Substitutions in a nanobody against the RutC family protein BU371

A helix-borne tyrosine is the landmark of this site on BU371, a RutC family protein from Gammaproteobacteria. All three binding loops of the starting nanobody reach it, and acidic, basic and nonpolar side chains lie around it. Every structure and every change in binding described here is computed, not measured.

Target sequence: MNHIIETKDAPKPIGPYSQALKIDNFIILSGQIPIDVISNQIPENIAEQTYLVLKNIKLILVHAKFQVHNIIKTTVFTTDLKKINIINEIYKKFFIDNKSNFPARSCVEVQKLPKNVKIEIEAMAFKK

Starting nanobody: EVQLVESGGGLVQAGGSLRLSCVASGITIEGNWTAWYRQPPGNERDWVATIWDDLKVYADSVKGRFTVSRDNAKNTLYLQMNSLEPEDTATYYCWDYDNRIWGQGTLVTVSS

Folding the sequences together gives this model.
Amino acid sequence: MNHIIETKDAPKPIGPYSQALKIDNFIILSGQIPIDVISNQIPENIAEQTYLVLKNIKLILVHAKFQVHNIIKTTVFTTDLKKINIINEIYKKFFIDNKSNFPARSCVEVQKLPKNVKIEIEAMAFKK
Amino acid sequence: EVQLVESGGGLVQAGGSLRLSCVASGITIEGNWTAWYRQPPGNERDWVATIWDDLKVYADSVKGRFTVSRDNAKNTLYLQMNSLEPEDTATYYCWDYDNRIWGQGTLVTVSS
């Protein structure tokens, strides 16, 4: 059974998609962009954007009764792959702090992302 | 009760150094994403540097000249600014993202 997952603690959908869909022990999150739901603002720099995207992913997972260590796949979309070292430092710390192994990952540079953000990350998680 | 207070701003000649401090009260900043921003006269606030535990990241314009640090026992964020240029003239603010609080700012003026 498909369950639509939505929490007010993460950005609401800005188009025809769900925040996440849960099927049994499996969840797929829509790509998260770095909108701060409290201020409704997007940080200008890619480092704060990366931090916020990962926090938004965690908020959705925890709401759905998953944990960060359940993440099995991520896809990183960035408009500036030259900043990959900064992205990786924040990404690495996020998983280590949450007692998680690193998931499988794709990372690609794109020309543009919604709301002119510099990074968007989608995630898939599984728990037994 | 909850505040961030910057100090250490002032007038300095180009090539000089300053150290800014930001003392937190009513919150603990250890473990938080804490940052320095600056607002040049008549312009928007620009990100300068972030410290998150041992992770330190810098805007390209200050990399190699500025160093961010934090003393958790003093609940204080620092910005060491070396090789200052007139373009560094701004009001400098500290920011705690996790508590969503700004400091009041400290003015740095770099003269030629």
């Amino acid at each position: 059974m498909n369950h639509i997952i939505e929490t007010k603690d993460a950005p609401k959908p800005i188009g025809p998609y769900s925040q996440a869909l849960k099927i049994d022990n499996f969840i797929i999150l829509s790509g998260q962009i770095p909108i701060d739901v409290i201020s409704n603002q997007i940080p200008e720099n890619i480092a704060e954007q990366t931090y916020l995207v990962l926090k938004n992913i965690k908020l959705i997972l925890v709401h759905a009764k998953f944990q960060v260590h359940n993440i099995i796949k991520t896809t990183v979309f960035t408009t500036d792959l030259k900043k990959i070292n900064i992205i990786n430092e924040i990404y690495k710390k996020f998983f280590i702090d949450n007692k998680s192994n690193f998931p499988a990952r794709s990372c690609v540079e794109v020309q543009k992302l919604p709301k002119n953000v510099k990074i968007e990350i989608e995630a898939m998680a599984f728990k037994k | 009760e909850v505040q961030l207070v910057e100090s250490g701003g002032g007038l300095v000649q180009a090539g000089g150094s300053l150290r800014l401090s930001c003392v937190a009260s009513g919150i603990t900043i250890e473990g938080n994403w804490t940052a320095w921003y600056r607002q040049p006269p008549g312009n928007e606030r620009d990100w300068v540097a972030t410290i998150w535990d041992d992770l330190k990241v810098y805007a390209d314009s200050v990399k190699g000249r500025f160093t961010v640090s934090r003393d958790n026992a003093k609940n204080t964020l620092y910005l060491q600014m070396n090789s200052l240029e007139p373009e560094d003239t701004a009001t400098y603010y500290c920011w705690d993202y996790d508590n969503r609080i700004w400091g009041q700012g400290t003015l740095v003026t770099v003269s030629s």

Numbering runs sequentially along each chain, not by an antibody scheme. At the start, binder Trp33 in CDR1 and Trp52 in CDR2 lie against target Tyr51 and Ile90, while CDR3 reaches target Asp36, Glu48 and Lys55. Each variant is compared with the reference, the best design so far.

The first variant changes tryptophan 33 to asparagine, valine 57 to serine and aspartate 98 to arginine. Binding is examined, and the predicted result is a large loss relative to the reference. In the reference, Trp33 covers target Ala47, Glu48, Tyr51 and Ile90, Val57 in CDR2 grazes target Ala47 and Ile86, and Asp98 in CDR3 hydrogen-bonds to target Tyr51 and pairs with Lys55. The variant has no reliable pose, so the lost ring and the reversed charge are only suspects.

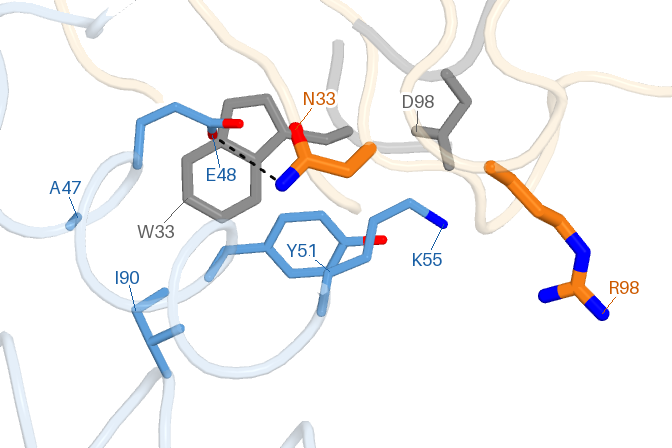
Tryptophan 33 to asparagine and aspartate 98 to arginine near target Tyr51 and Lys55, with old side chains gray, new ones orange and target residues blue. Only one of the repeated predictions is pictured each time, with dashes for its possible hydrogen bonds; the discussion ignores those that don't recur across predictions.

With tryptophan 52 to tyrosine and tyrosine 97 to tryptophan, the model estimates diminished binding. Binder Tyr52 keeps target Lys93 and hydrogen-bonds to target Asp97, but leaves Tyr51 and Ile90. In CDR3, Trp97 adds target Pro43 and Glu48 and gives up Lys55. Target Glu48 now takes hydrogen bonds from binder Trp97 and Thr50 in place of Trp95, and binder Asp98 loses its salt bridge. The new bonds apparently do not repay the losses.

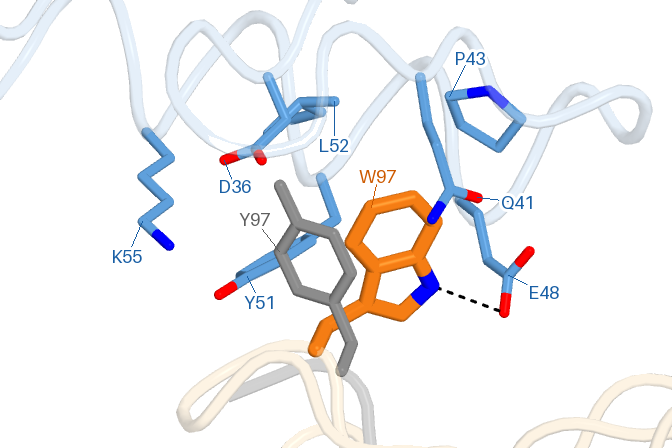
Tyrosine 97 to tryptophan among target Asp36, Pro43, Glu48 and Tyr51.

As for aspartate 53 to tryptophan, leucine 55 to lysine and tyrosine 97 to asparagine, this variant is predicted to bind far more loosely. The reference pairs Asp53 with target Lys93, rests Leu55 of CDR2 on target Glu89 and Ile90, and sets Tyr97 against target Asp36, Tyr51, Leu52 and Lys55. No dependable placement emerges, and the blame cannot be divided.

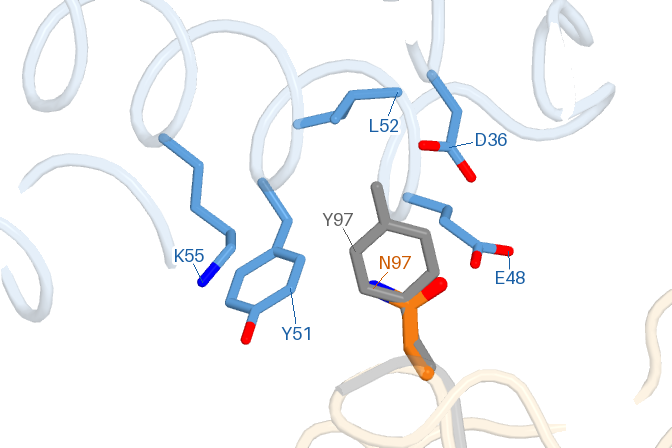
Tyrosine 97 to asparagine, overlaid on the reference pose near target Asp36, Tyr51 and Leu52.

The computed annotation for leucine 55 to phenylalanine with arginine 100 to tyrosine is strongly affinity-reducing. Arg100 in CDR3 ordinarily forms a salt bridge with target Asp36 and leans on Ile38. Tyrosine cannot supply that charge, and phenylalanine may fit poorly in the leucine's place, but the modelled complex is too uncertain to confirm either idea.

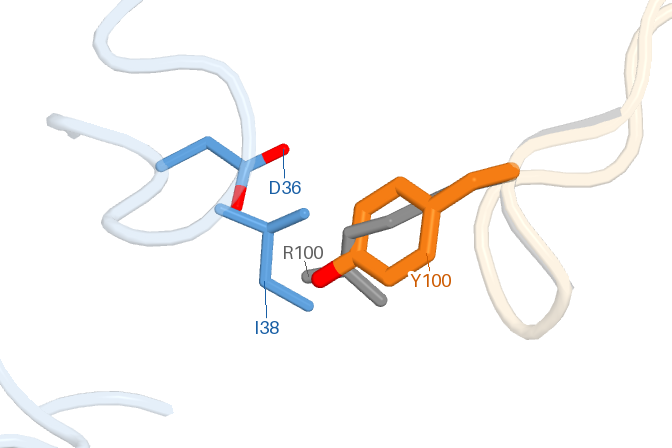
Arginine 100 to tyrosine, overlaid on the reference pose beside target Asp36 and Ile38.

With leucine 55 to histidine and aspartate 98 to threonine, the modelled interaction loses much of its strength against the reference. A more polar side chain replaces the one touching target Ile90, and the charge facing target Lys55 disappears. Either could matter, though no trustworthy structure shows the new contacts.

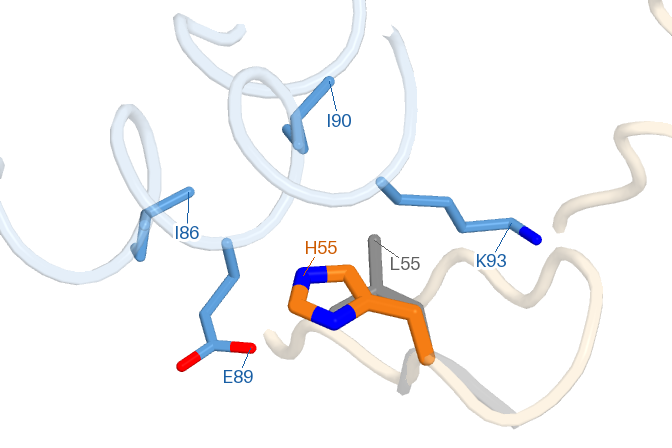
Leucine 55 to histidine, overlaid on the reference pose near target Glu89 and Ile90.

For tyrosine 97 to glycine, aspartate 98 to serine and arginine 100 to histidine, the prediction in a word is worse. Binder Gly97 only brushes target Lys55, and Ser98 hardly reaches target Tyr51. His100 stays against target Asp36 and Ile38, with a hydrogen bond replacing the salt bridge. CDR3 seems to give up both buried surface and charge pairing.

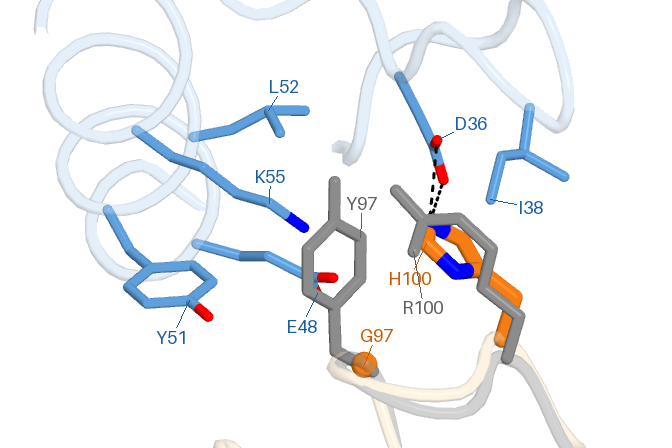
Arginine 100 to histidine and tyrosine 97 to glycine near target Asp36, Ile38 and Tyr51.

Binding is next examined for tryptophan 95 to glycine with aspartate 98 to lysine, and the computed result is a loss. The hydrogen bond from Trp95 in CDR3 to target Glu48 goes, as do the bonds from Asp98, and neither new residue holds a steady contact. Binder Tyr97 also slips off target Leu52. A lysine is probably unwelcome opposite target Lys55.

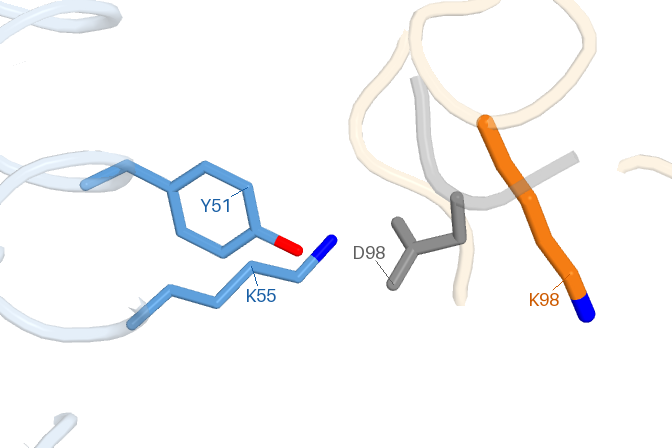
Aspartate 98 to lysine beside target Tyr51 and Lys55.

The model estimates that aspartate 54 to glutamate with tryptophan 95 to asparagine boosts binding. Position 54 in CDR2 has no lasting contact before or after. Asn95 drops the hydrogen bond to target Glu48, while binder Trp33 gains one to that residue. This exchange does not clearly explain the gain. Both substitutions are carried into the new reference.

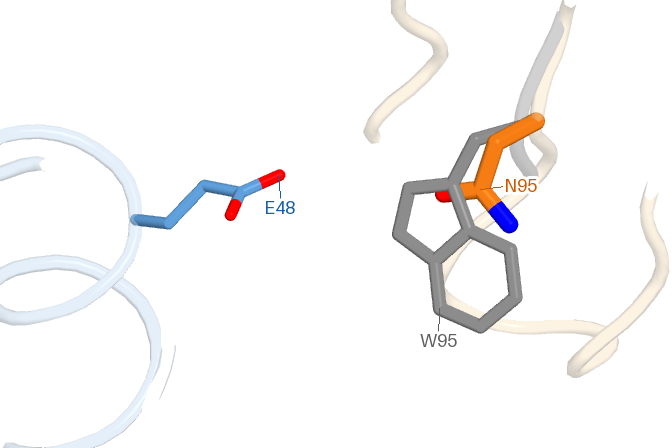
Tryptophan 95 to asparagine beside target Glu48.

Regarding asparagine 32 to serine, the variant is expected to bind about as well as the reference. Neither side chain at this CDR1 position steadily engages the target. Neighbouring Trp33 loses its hydrogen bond to target Glu48, apparently at little cost. The reference keeps Asn32.

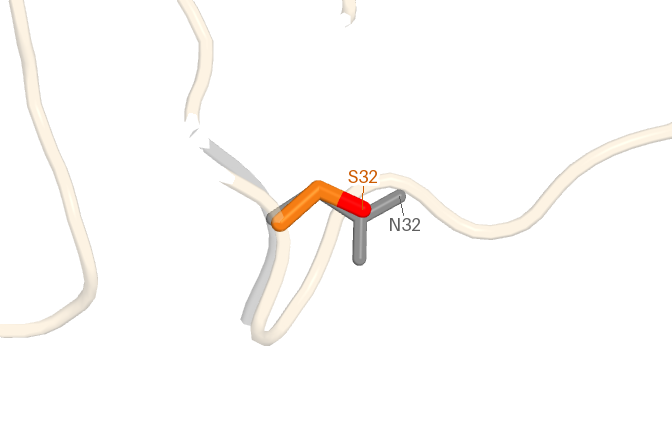
Asparagine 32 to serine, with no target residue near enough to draw.

Leucine 55 to methionine with valine 57 to asparagine is annotated as sharply reducing predicted affinity. In the reference, Leu55 meets target Glu89 and Ile90, and Val57 now sits against target Ala47 and Ile86. The variant cannot be placed with confidence. A more flexible chain and a polar amide may suit this largely nonpolar patch poorly.

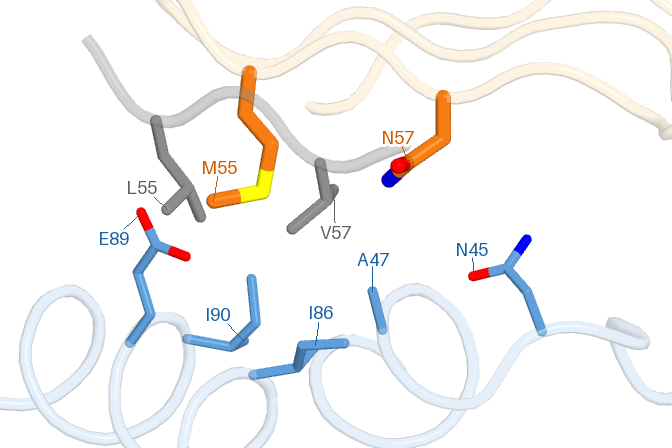
Leucine 55 to methionine and valine 57 to asparagine near target Ala47, Ile86 and Ile90.

With tyrosine 97 to arginine alone, the modelled interaction gains strength over the reference. The tyrosine in this reference hydrogen-bonds to target Asp36 and touches Tyr51. Arginine preserves the Tyr51 contact and forms salt bridges with target Asp36 and Glu48, so a long, positive side chain appears well matched to the space between these acids. Elsewhere, binder Glu54 pairs with target Lys93, and Trp33 loses its hydrogen bond to Glu48. Arg97 joins the reference.

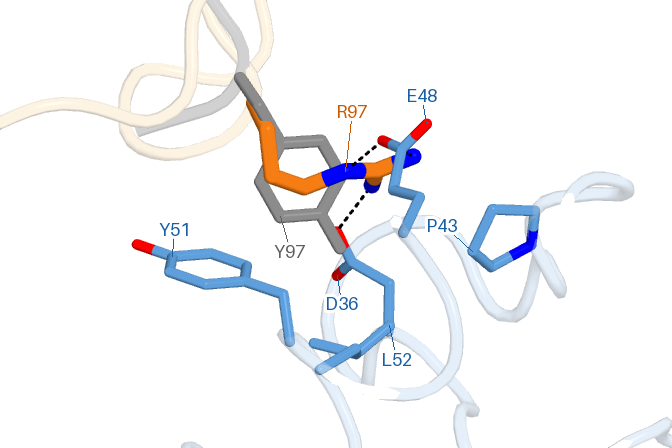
Tyrosine 97 to arginine among target Asp36, Glu48 and Tyr51.

Summed up briefly, leucine 55 to glycine with arginine 97 to serine is predicted to be far worse. Glycine has no side chain to lay on target Glu89 and Ile90, and serine lacks the reach and charge to span target Asp36 and Glu48. With no credible pose, this reading rests on chemistry alone.

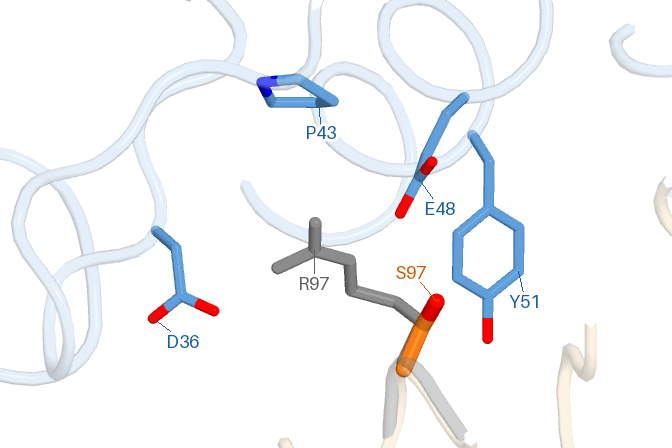
Arginine 97 to serine, overlaid on the reference pose near target Asp36, Glu48 and Tyr51.

Examining tryptophan 52 to glutamine with arginine 100 to lysine gives a large loss in predicted binding. Binder Lys100 retains the salt bridge to target Asp36 and the contact with Ile38, whereas Gln52 leaves target Tyr51 and Ile90 and only skims Lys93. Binder Glu54 loses its salt bridge and Asp98 fits less closely against Tyr51, though framework Trp47 gains target Ala47. The missing indole ring is the likelier cause, but it is not isolated.

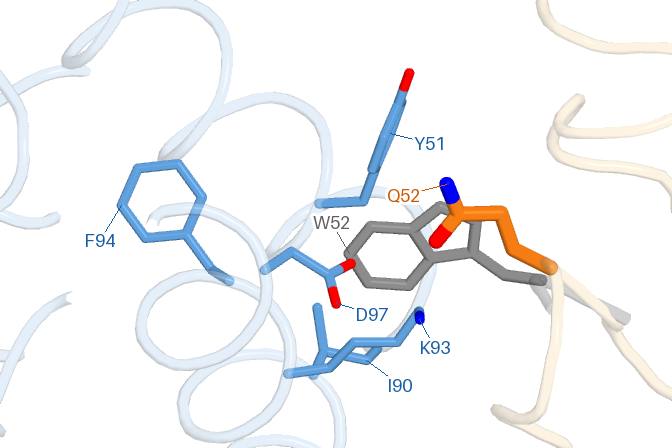
Tryptophan 52 to glutamine near target Tyr51, Ile90 and Lys93.

The model estimates that aspartate 98 to proline diminishes binding. The aspartate lies against target Tyr51, hydrogen-bonds to it and pairs with Lys55, while proline makes only glancing contact with Tyr51. Binder Arg100 now sits near the like charge of target Lys55, Trp52 loses target Ile90, and Glu54 loses its salt bridge, although Trp47 gains target Ala47. The acid may both anchor CDR3 and offset the positive charges around it.

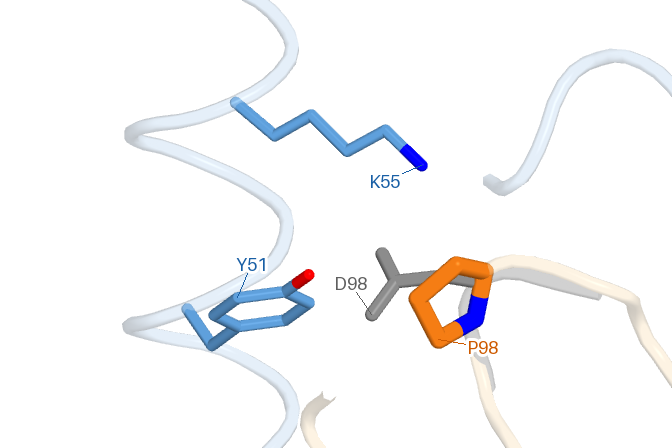
Aspartate 98 to proline beside target Tyr51 and Lys55.

As for tryptophan 52 to glutamine with arginine 100 to isoleucine, much looser binding is predicted. Binder Gln52 holds only target Lys93, and Ile100 keeps target Ile38 but not Asp36. Binder Glu54 again loses its salt bridge. New contacts from Trp33, Trp47 and Leu55 to target Glu48, Ala47 and Lys93, respectively, evidently fail to compensate.

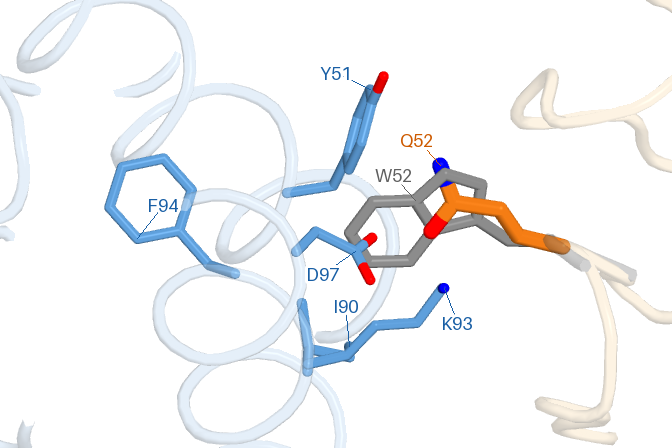
Tryptophan 52 to glutamine among target Tyr51, Ile90, Lys93 and Phe94.

The computed annotation for asparagine 32 to aspartate, valine 57 to leucine and asparagine 95 to tryptophan is affinity-enhancing. Binder Asp32 stays clear of the target. Position 57 moves its contact from target Ile86 to Ile90, and the restored Trp95 hydrogen-bonds to target Glu48, which asparagine scarcely reaches. Framework Tyr37 adds a hydrogen bond to target Asn45. Fuller cover of Ile90 may help, but no substitution can be credited alone, and an earlier gain came with Trp95 removed. All three enter the reference.

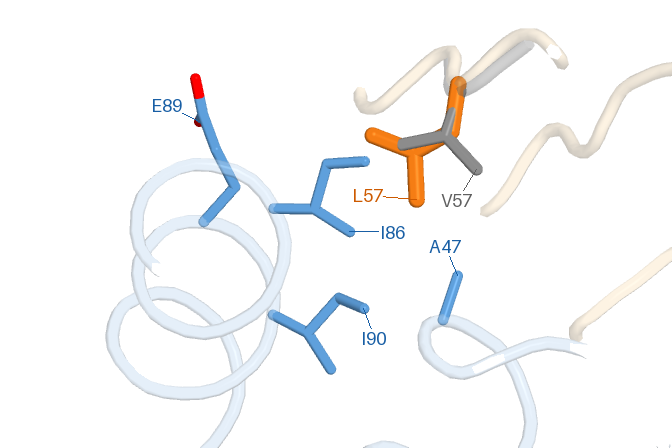
Valine 57 to leucine near target Ala47, Ile86 and Ile90.

With tryptophan 33 to isoleucine, tryptophan 52 to glutamine and tryptophan 95 to arginine, the predicted interaction weakens greatly against the reference. The rings covering target Tyr51 and Ile90 go, along with the one bonded to target Glu48. Arginine could in principle pair with that acid, but no convincing complex forms in the model.

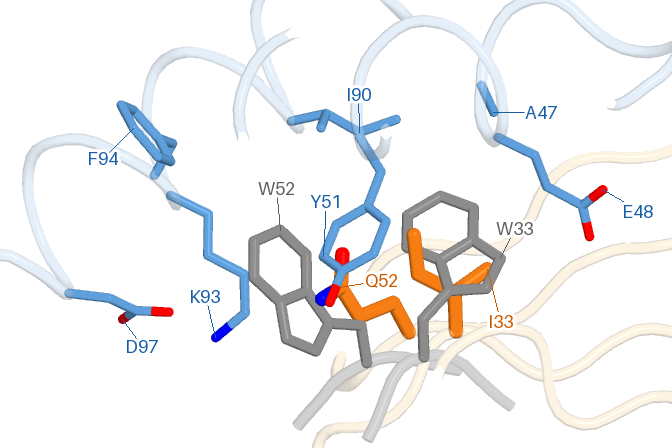
Tryptophan 33 to isoleucine and tryptophan 52 to glutamine around target Tyr51 and Ile90.

For tryptophan 33 to glutamine with arginine 100 to serine, the prediction in short is much worse. Glutamine lacks the broad face that Trp33 presents to target Ala47, Glu48, Tyr51 and Ile90, and serine cannot form the salt bridge to target Asp36. Where the new side chains sit remains unresolved.

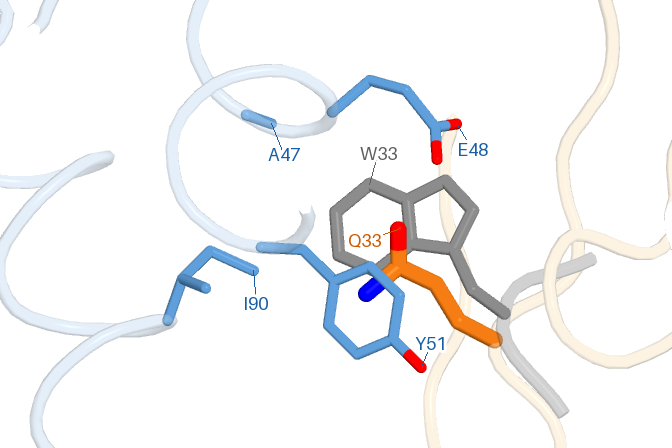
Tryptophan 33 to glutamine near target Ala47, Glu48, Tyr51 and Ile90.

Binding is examined for leucine 55 to methionine, leucine 57 to glycine and tryptophan 95 to tyrosine, and the computed result is a large loss. In the reference both leucines touch target Ile90, Leu55 also meets target Glu89 and Lys93, and Trp95 bonds to target Glu48. Thinner cover of Ile90 is a plausible cause, though the variant has no settled pose to inspect.

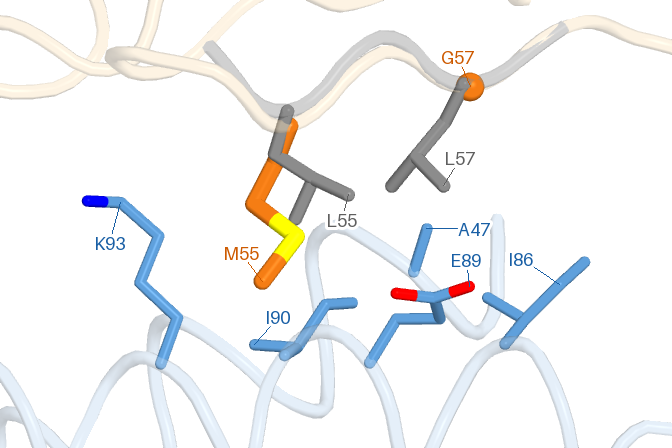
Leucine 55 to methionine and leucine 57 to glycine, overlaid on the reference pose near target Glu89, Ile90 and Lys93.

The best design overall differs from the start by Asp32, Glu54, Leu57 and Arg97, with position 95 back at tryptophan. It is predicted to bind far better than the starting nanobody, and its interface is modelled with confidence.

Final nanobody: EVQLVESGGGLVQAGGSLRLSCVASGITIEGDWTAWYRQPPGNERDWVATIWDELKLYADSVKGRFTVSRDNAKNTLYLQMNSLEPEDTATYYCWDRDNRIWGQGTLVTVSS

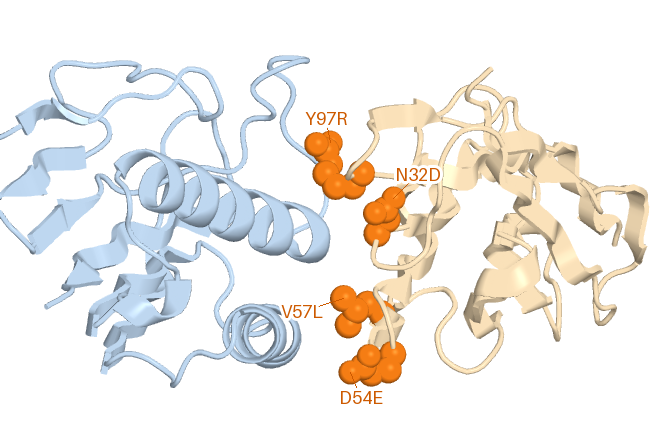
The final complex, with the target pale blue, the binder pale orange and side chains that differ from the start as orange spheres.

The predictions favor a nonpolar centre over target Tyr51 and Ile90, built from tryptophans at binder positions 33 and 52 and leucines at 55 and 57. Every variant replacing Trp33, Trp52 or Leu55 fares worse, even with methionine at 55, although each also carries other substitutions.

Around that centre they favor matched charges in CDR3. The clearest evidence, from single substitutions, supports arginine at 97 between target Asp36 and Glu48, and aspartate at 98 facing target Tyr51 and Lys55. Arginine at 100 beside target Asp36 has less direct support. Position 32 appears tolerant, and improved designs carry either tryptophan or asparagine at 95. The changes to avoid are shrinking the central rings, putting polar residues or glycine at 55 and 57, and removing or reversing the CDR3 charges.